# Nanobody mutations at the interface with an ASCH domain-containing protein

The target is an ASCH domain-containing protein from Alphaproteobacteria.

Target sequence: MPAPRDALEHFAFGDSPATADALLALVLQGKKTATCWAASQGLKGSAPNARYVVLDGAGAPRAVIESTELVQRRFDEVPADFAAEEGEGDLSRAHWAAVHEDCFTREGTFAPDMALWCERFRLVEIIGEGADQ

Starting nanobody, numbered sequentially: AVQLQASGGGFVQPGGSLRLSCAASGFTDNILFMGWFRQAPGKEREFVSAILPFLGSTYYADSVKGRFTISRDNSKNTVYLQMNSLRAEDTATYYCAAAVTVGPLSESEYDYWGQGTQVTVSS

A model of the two together, with the target as the first chain:
Amino acid sequence: MPAPRDALEHFAFGDSPATADALLALVLQGKKTATCWAASQGLKGSAPNARYVVLDGAGAPRAVIESTELVQRRFDEVPADFAAEEGEGDLSRAHWAAVHEDCFTREGTFAPDMALWCERFRLVEIIGEGADQ
Amino acid sequence: AVQLQASGGGFVQPGGSLRLSCAASGFTDNILFMGWFRQAPGKEREFVSAILPFLGSTYYADSVKGRFTISRDNSKNTVYLQMNSLRAEDTATYYCAAAVTVGPLSESEYDYWGQGTQVTVSS
Repeated sequence: MPAPRDALEHFAFGDSPATADALLALVLQGKKTATCWAASQGLKGSAPNARYVVLDGAGAPRAVIESTELVQRRFDEVPADFAAEEGEGDLSRAHWAAVHEDCFTREGTFAPDMALWCERFRLVEIIGEGADQ
Repeated sequence: AVQLQASGGGFVQPGGSLRLSCAASGFTDNILFMGWFRQAPGKEREFVSAILPFLGSTYYADSVKGRFTISRDNSKNTVYLQMNSLRAEDTATYYCAAAVTVGPLSESEYDYWGQGTQVTVSS
């Protein structure tokens, strides 16, 4: 039997409704298969093979994802393939680094050698009407 | 490259309505947001409205909330701005823009721009 979605952890990407919508759209399009956060925040309920419900900017459940890899890396050692898998901009490490430095600076955590939890995941279910065709 | 073609501008009396259209062509698969900005003579270009076409989520400047409605037709790669209850201060050149980046409210986040269409609200 599939696990009920209400029993899974729920989260939204990013730090605003528009960012949550944009990052969710990248997941639903198959362009975003990775995410990261400051390791100082702890694991945030993440675990290998765990499943999560992703919310849109209005807080509605829109996807189920499954963690496939969870490793800790220094910010300055995040490889280019991981950066591309986050799916943002031109997919370069340089773009990834600029966006994430800005984000971590706003959070007060940025340092070039800061530890990040780096997670890869796969999309396992689209909830509701899904992607507009 | 993405090309944007805006249309639907014109002259209208205060309280009137116009509908702007913006058709996207070219390599449109990476577009995250489409939106409208406007620039009145002597003023900086300002955000009006945006939509995330994939999800249909919409965003509006406070000055236009309740009067303007942005919508999309993904089969035509086109967005529309329905402008109701127009006022003299809505007079501007309206520009359609598209972003491949996250962050739909600042003009610096938009990668592609149309030519603009004039909206004039005058009695």

All structures and binding outcomes here are computed predictions, not experimental measurements.

## CDR1, CDR2 and the helical face

The first design introduces N30D, L55H and Y59H. Initially, binder N30 hydrogen-bonds to target K31, L55 rests on target D21, L24 and A25, and Y59 contacts target A18 and hydrogen-bonds to D21. The combination is a large predicted loss for binding. No reliable pose emerges, perhaps because histidines suit this largely nonpolar helix poorly. The starting sequence remains the working design, the base for further mutation.

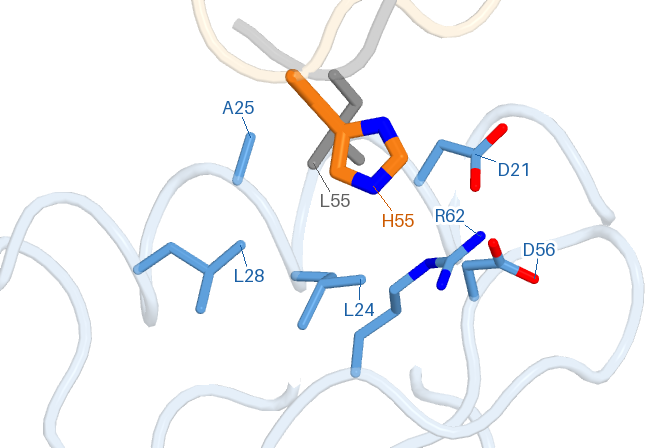
L55H near target D21, L24 and A25, with the old side chain gray, the new one orange and target residues blue. These views use one predicted model apiece and draw its polar contacts as dashes; the discussion ignores those that don't recur across predictions.

D29P, L32P and V100P replace residues that respectively form a backbone hydrogen bond to target K31, contact target L26 and graze target G89. Affinity is estimated to be far below that of the working design. The binder cannot be placed with confidence; the prolines may distort its loops.

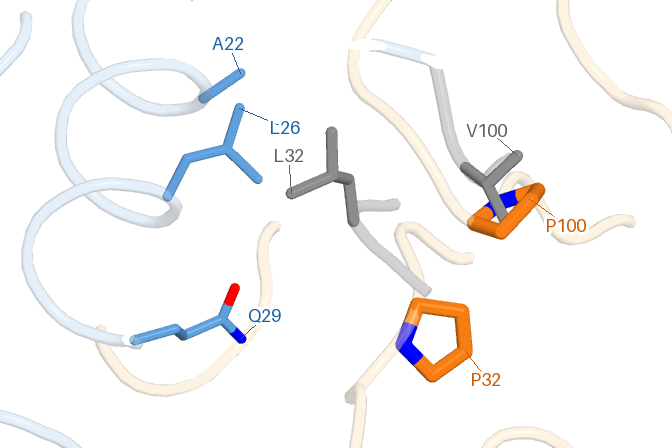
L32P and V100P overlaid on the earlier pose, with target A22, L26 and Q29.

## CDR2 and CDR3 along the helix

P53L, G103Y and E109D alter positions with little contact: P53 brushes target D132, and the others have no steady partner. Together they make predicted binding stronger and enter the working design. Y103 lies against target T19 and hydrogen-bonds to R106, while V102 gains a backbone hydrogen bond to target T19. Binder N30 and S57 lose hydrogen bonds to target K31 and D21, and L55 also leaves D21. Since L53 and D109 make no stable contact, the tyrosine is a plausible contributor, though it is not tested alone.

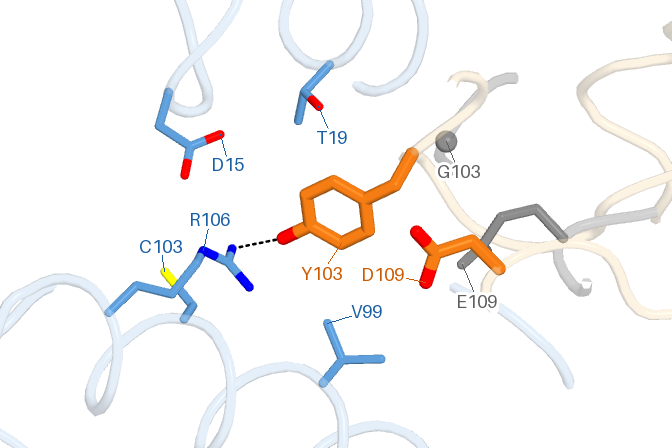
G103Y and E109D, with target T19 and R106.

Next come L52F, Y59F and T101S. L52 covers target D21, A22 and A25, Y59 engages target A18 and D21, and T101 grazes target H95. The modelled binder is likely much looser than the working design, with no dependable pose. Phenylalanine lacks the hydroxyl that Y59 offers target D21, and might crowd the helix at position 52.

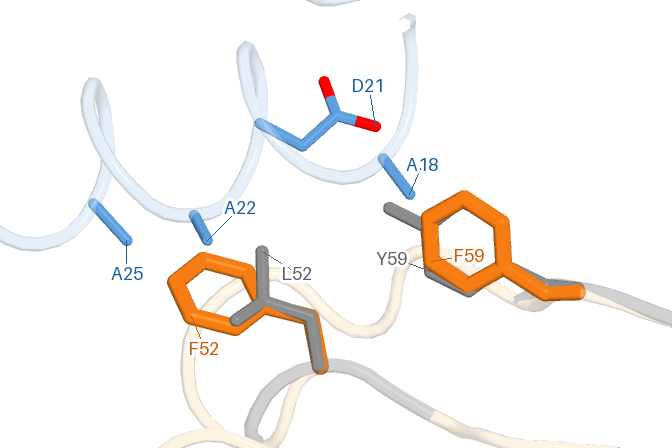
L52F and Y59F overlaid on the earlier pose, with target A18, D21, A22 and A25.

D29I, L52I and L55F change the residue bonded to target K31 and the leucines spanning target D21, A22, L24 and A25. For predicted binding, the set is strongly detrimental. The pose is too uncertain to show why, although side-chain shape may matter as well as hydrophobicity.

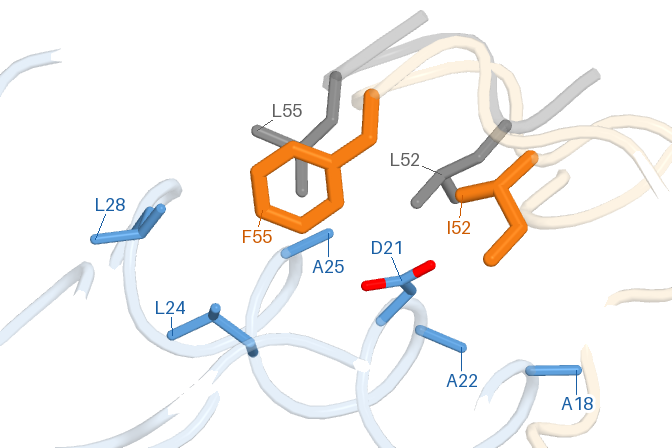
L55F and L52I, with target D21, A22, L24 and A25.

In the design carrying L55I, S57P and V102N, the outgoing leucine contacts target L24 and A25, the serine skims D21, and the valine sits among target T19, A22, L23 and E88. The result is a large computed loss for binding, without a credible pose. Asparagine may be costly to bury here, and proline may strain CDR2.

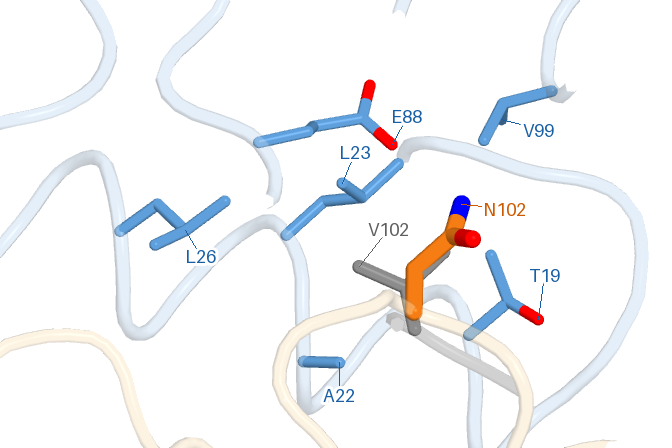
V102N among target T19, A22, L23 and E88.

L55D, V100L and Y103K replace contacts with target L24 and A25, with G89, and with T19 and R106, respectively. Estimated affinity falls far below that of the working design. D55 disengages, L100 only grazes target G89, and binder D29 loses its hydrogen bond. K103 lies near target R106, so charge repulsion plausibly compounds the lost hydrophobic packing.

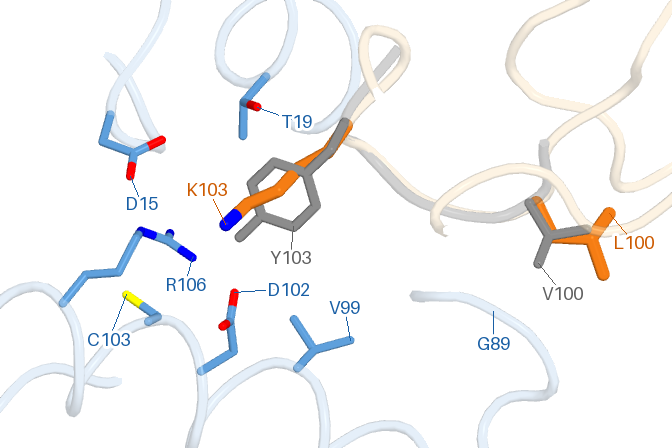
Y103K and V100L, with target T19, G89 and R106.

L55I recurs with V100S and P104Y, replacing residues that rest on target L24 and A25, on G89, and on A18. These mutations make modelled binding much weaker. No trustworthy pose is available to explain the drop.

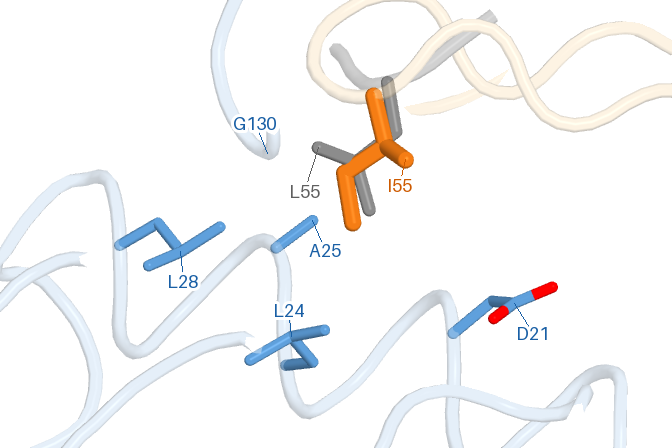
L55I beside target D21, L24 and A25.

## CDR3 between the helix and the E88–D90 loop

V100I, T101G and V102I alter consecutive residues. V100 contacts target G89 and T101 brushes target H95, while V102 lies among target T19, A22, L23 and E88. The new binder is predicted to be tighter and becomes the working design. I100 now also reaches target D90, G101 has no steady partner, and I102 keeps the valine's packing without its backbone hydrogen bond. The larger side chains may fill the space better, with glycine perhaps letting the loop adjust.

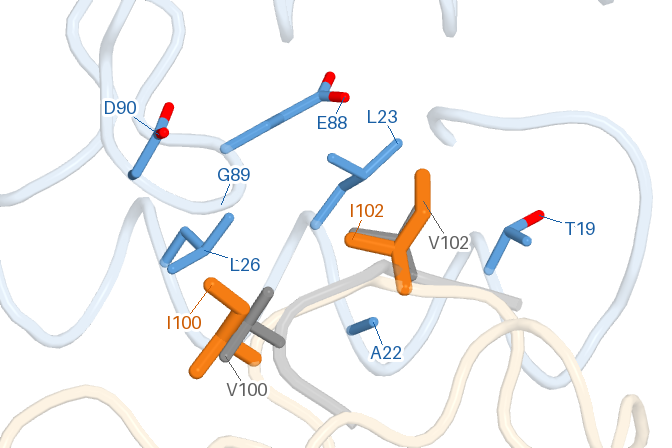
V102I and V100I, with target T19, A22, L23, E88, G89 and D90.

## Aromatic and aliphatic contacts across the site

N30M, F33Y and F54Y follow. N30 lightly touches target K31, F33 contacts target A22, and F54 covers target A25, L28 and Q29. For predicted binding the set is neutral, and it is not retained. M30 reaches target D90, Y33 hydrogen-bonds to the target A18 backbone, and Y54 adds target A131 to the ring's contacts. The site appears to accommodate these additions without net benefit.

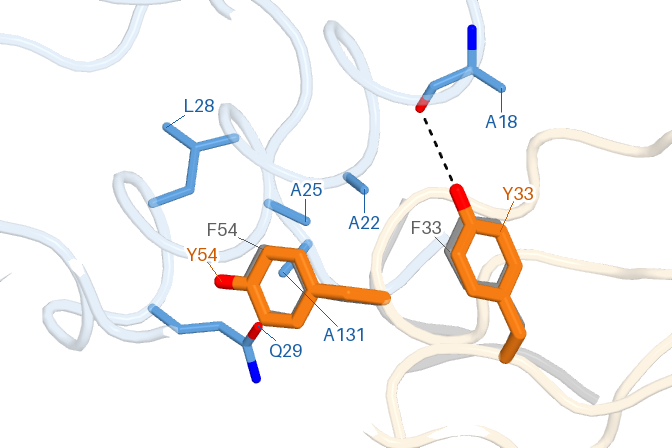
F54Y and F33Y, with target A18, A22, A25, L28, Q29 and A131.

F54L, I102L and Y103F modify the ring over target L28, the isoleucine beside target T19, and the hydrogen-bond partner of target R106. They amount to a large predicted loss for binding. L54 no longer reaches L28, L102 leaves T19, and F103 merely grazes T19 and loses the R106 bond. Both reduced packing and the missing hydroxyl may contribute.

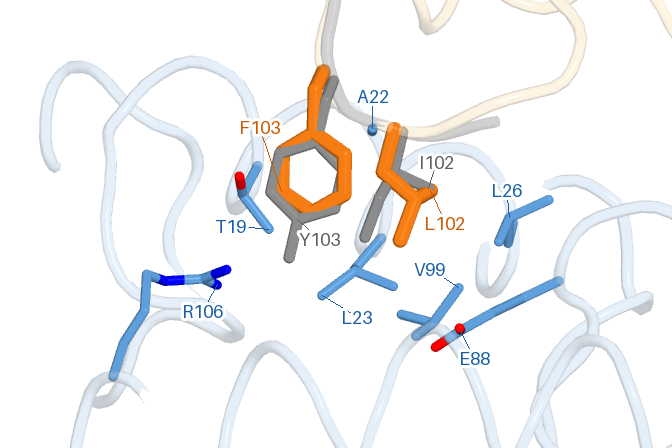
I102L and Y103F, with target T19, L23, E88 and R106.

Another design combines L32V, Y103K and P104V, at positions contacting target A22 and L26, T19 and R106, and A18. Its affinity is estimated to be lower than that of the working design. The valines make only glancing contact. K103 forms a salt bridge with target D102 but sits close to target R106, and the attraction seemingly fails to offset repulsion and thinner packing.

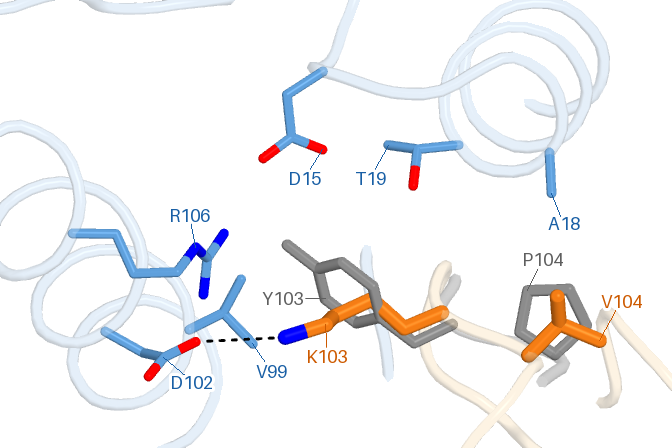
Y103K and P104V, with target A18, T19, D102 and R106.

F54I accompanies the reversions I100V and I102V, affecting contacts with target A25, L28 and Q29, with G89 and D90, and with the patch around L23. The mutations make computed binding weaker. I54 misses target L28, V100 scarcely reaches G89, and binder L55 leaves target L24. V102 recovers its backbone hydrogen bond to target T19, apparently too little compensation for the lost packing.

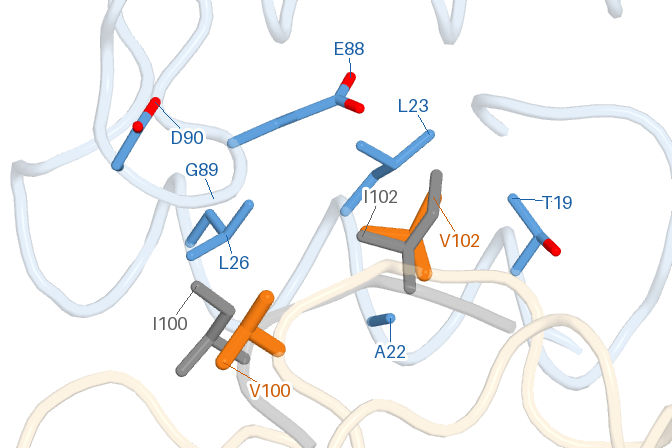
I102V and I100V, with target T19, L23, G89 and D90.

D29W, L52V and Y103N replace the partners of target K31, of D21, A22 and A25, and of T19 and R106. This binder is expected to be looser than the working design. W29 keeps the backbone bond and adds packing against K31, but V52 loses A25, and binder I100 and I102 shed contacts. N103 still touches target T19, yet may be too short to bond with R106.

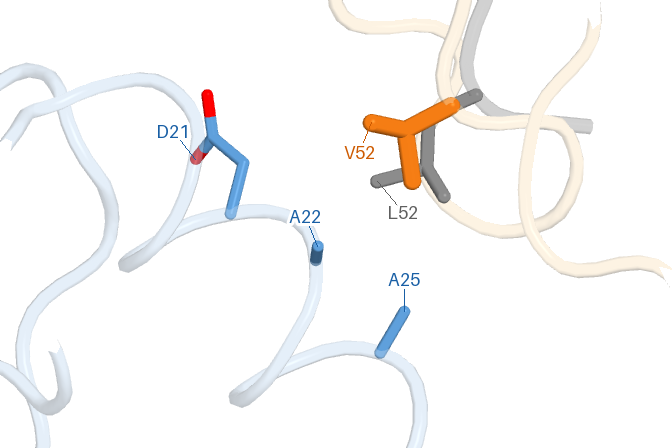
L52V facing target D21, A22 and A25.

L52I, F54R and I100H alter residues lying on target D21, A22 and A25, on A25, L28 and Q29, and on G89 and D90. For modelled binding, the combination is highly detrimental. Of these target partners, I52 keeps D21, R54 keeps A25 and L28, and H100 keeps G89. The polar replacements may pay a desolvation cost that no new hydrogen bond of theirs repays.

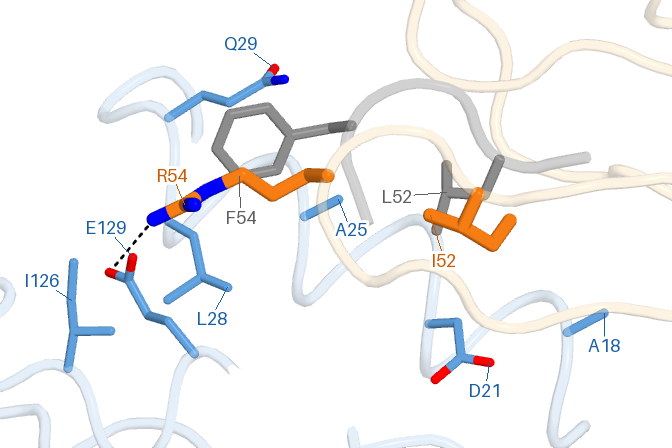
F54R and L52I, with target D21, A25, L28 and Q29.

I100L, I102F and Y103L rework the CDR3 residues that contact the target's E88–D90 loop, T19, A22, L23 and R106. The outcome is a large predicted loss for binding. L100 loses target D90, F102 exchanges target A22 for V99, and L103 only skims target T19. The absent R106 hydrogen bond is again a possible cause, alongside the altered shape of CDR3.

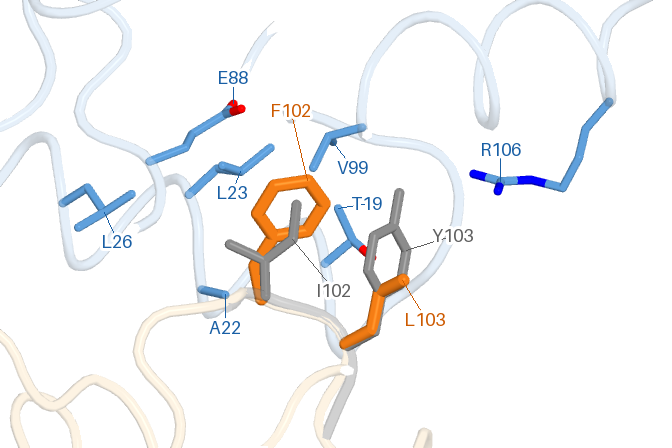
I102F and Y103L, with target T19, L23, E88, V99 and R106.

F54V, S57D and I100L replace the ring on target A25, L28 and Q29, a serine grazing target D21, and the isoleucine on target G89 and D90. Affinity is estimated to be much lower than that of the working design. The binder adopts a different pose: V54 moves to target A18 and A22, L100 disengages, and D57 forms a salt bridge with target K31 and a hydrogen bond to the G89 backbone. These interactions apparently cannot replace the original fit.

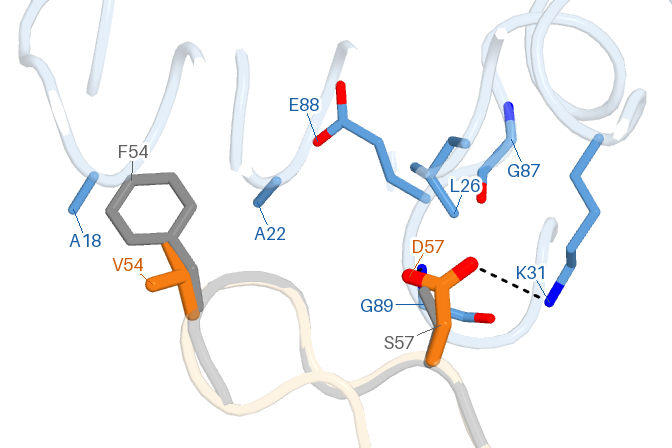
F54V and S57D, with the old binder overlaid on the new pose near target A18, A22, K31 and G89.

L32H, L52I and I100V change contacts with target A22 and L26, with D21, A22 and A25, and with G89 and D90. They leave predicted binding about the same, and the working design stands. H32 preserves the leucine's contacts and hydrogen-bonds to the target A22 backbone, while V100 forms a backbone-to-backbone bond with target G89. These gains may balance reduced packing by binder residues 33, 52, 100 and 102.

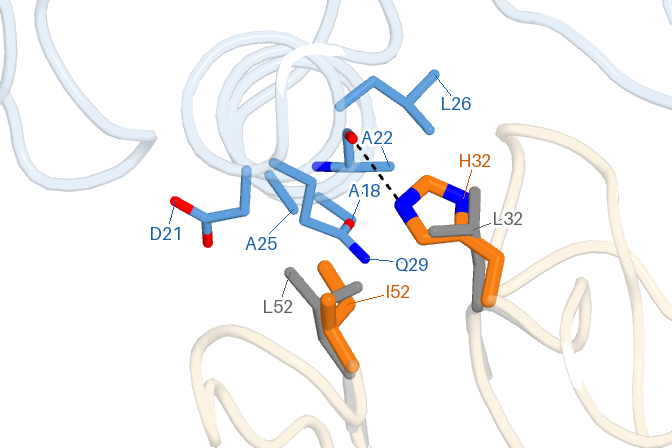
L52I and L32H, with target D21, A22, A25 and L26.

## The assembled interface

The best design carries P53L, V100I, T101G, V102I, G103Y and E109D. It is predicted to bind far better than the starting nanobody, through a confidently modelled interface.

Final sequence: AVQLQASGGGFVQPGGSLRLSCAASGFTDNILFMGWFRQAPGKEREFVSAILLFLGSTYYADSVKGRFTISRDNSKNTVYLQMNSLRAEDTATYYCAAAIGIYPLSESDYDYWGQGTQVTVSS

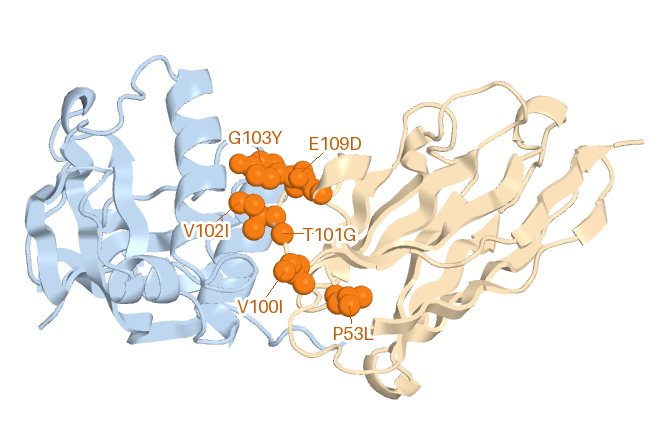
The final complex, with the target pale blue, the binder pale orange and side chains that differ from the start as orange spheres.

Because mutations always come in groups, preferences at single positions remain inferences. The predictions favor hydrophobic coverage of the target's A18–Q29 helix by binder L32, F33, L52, F54, L55 and P104, with Y59 hydrogen-bonding to target D21 and D29 forming a backbone bond to target K31. Position 54 appears to want an aromatic ring, either phenylalanine or tyrosine, and every design that replaces L55 fares much worse. Histidine at 32, tyrosine at 33 and isoleucine at 52 can be tolerated.

In CDR3, the predictions favor β-branched hydrophobic residues at 100 and 102, best represented by isoleucines flanking G101, and a tyrosine at 103 that reaches target T19 and R106. They disfavor combinations that put charge at 54 or 55, place lysine beside target R106, remove the Y103 hydroxyl, or introduce prolines into the contacting loops.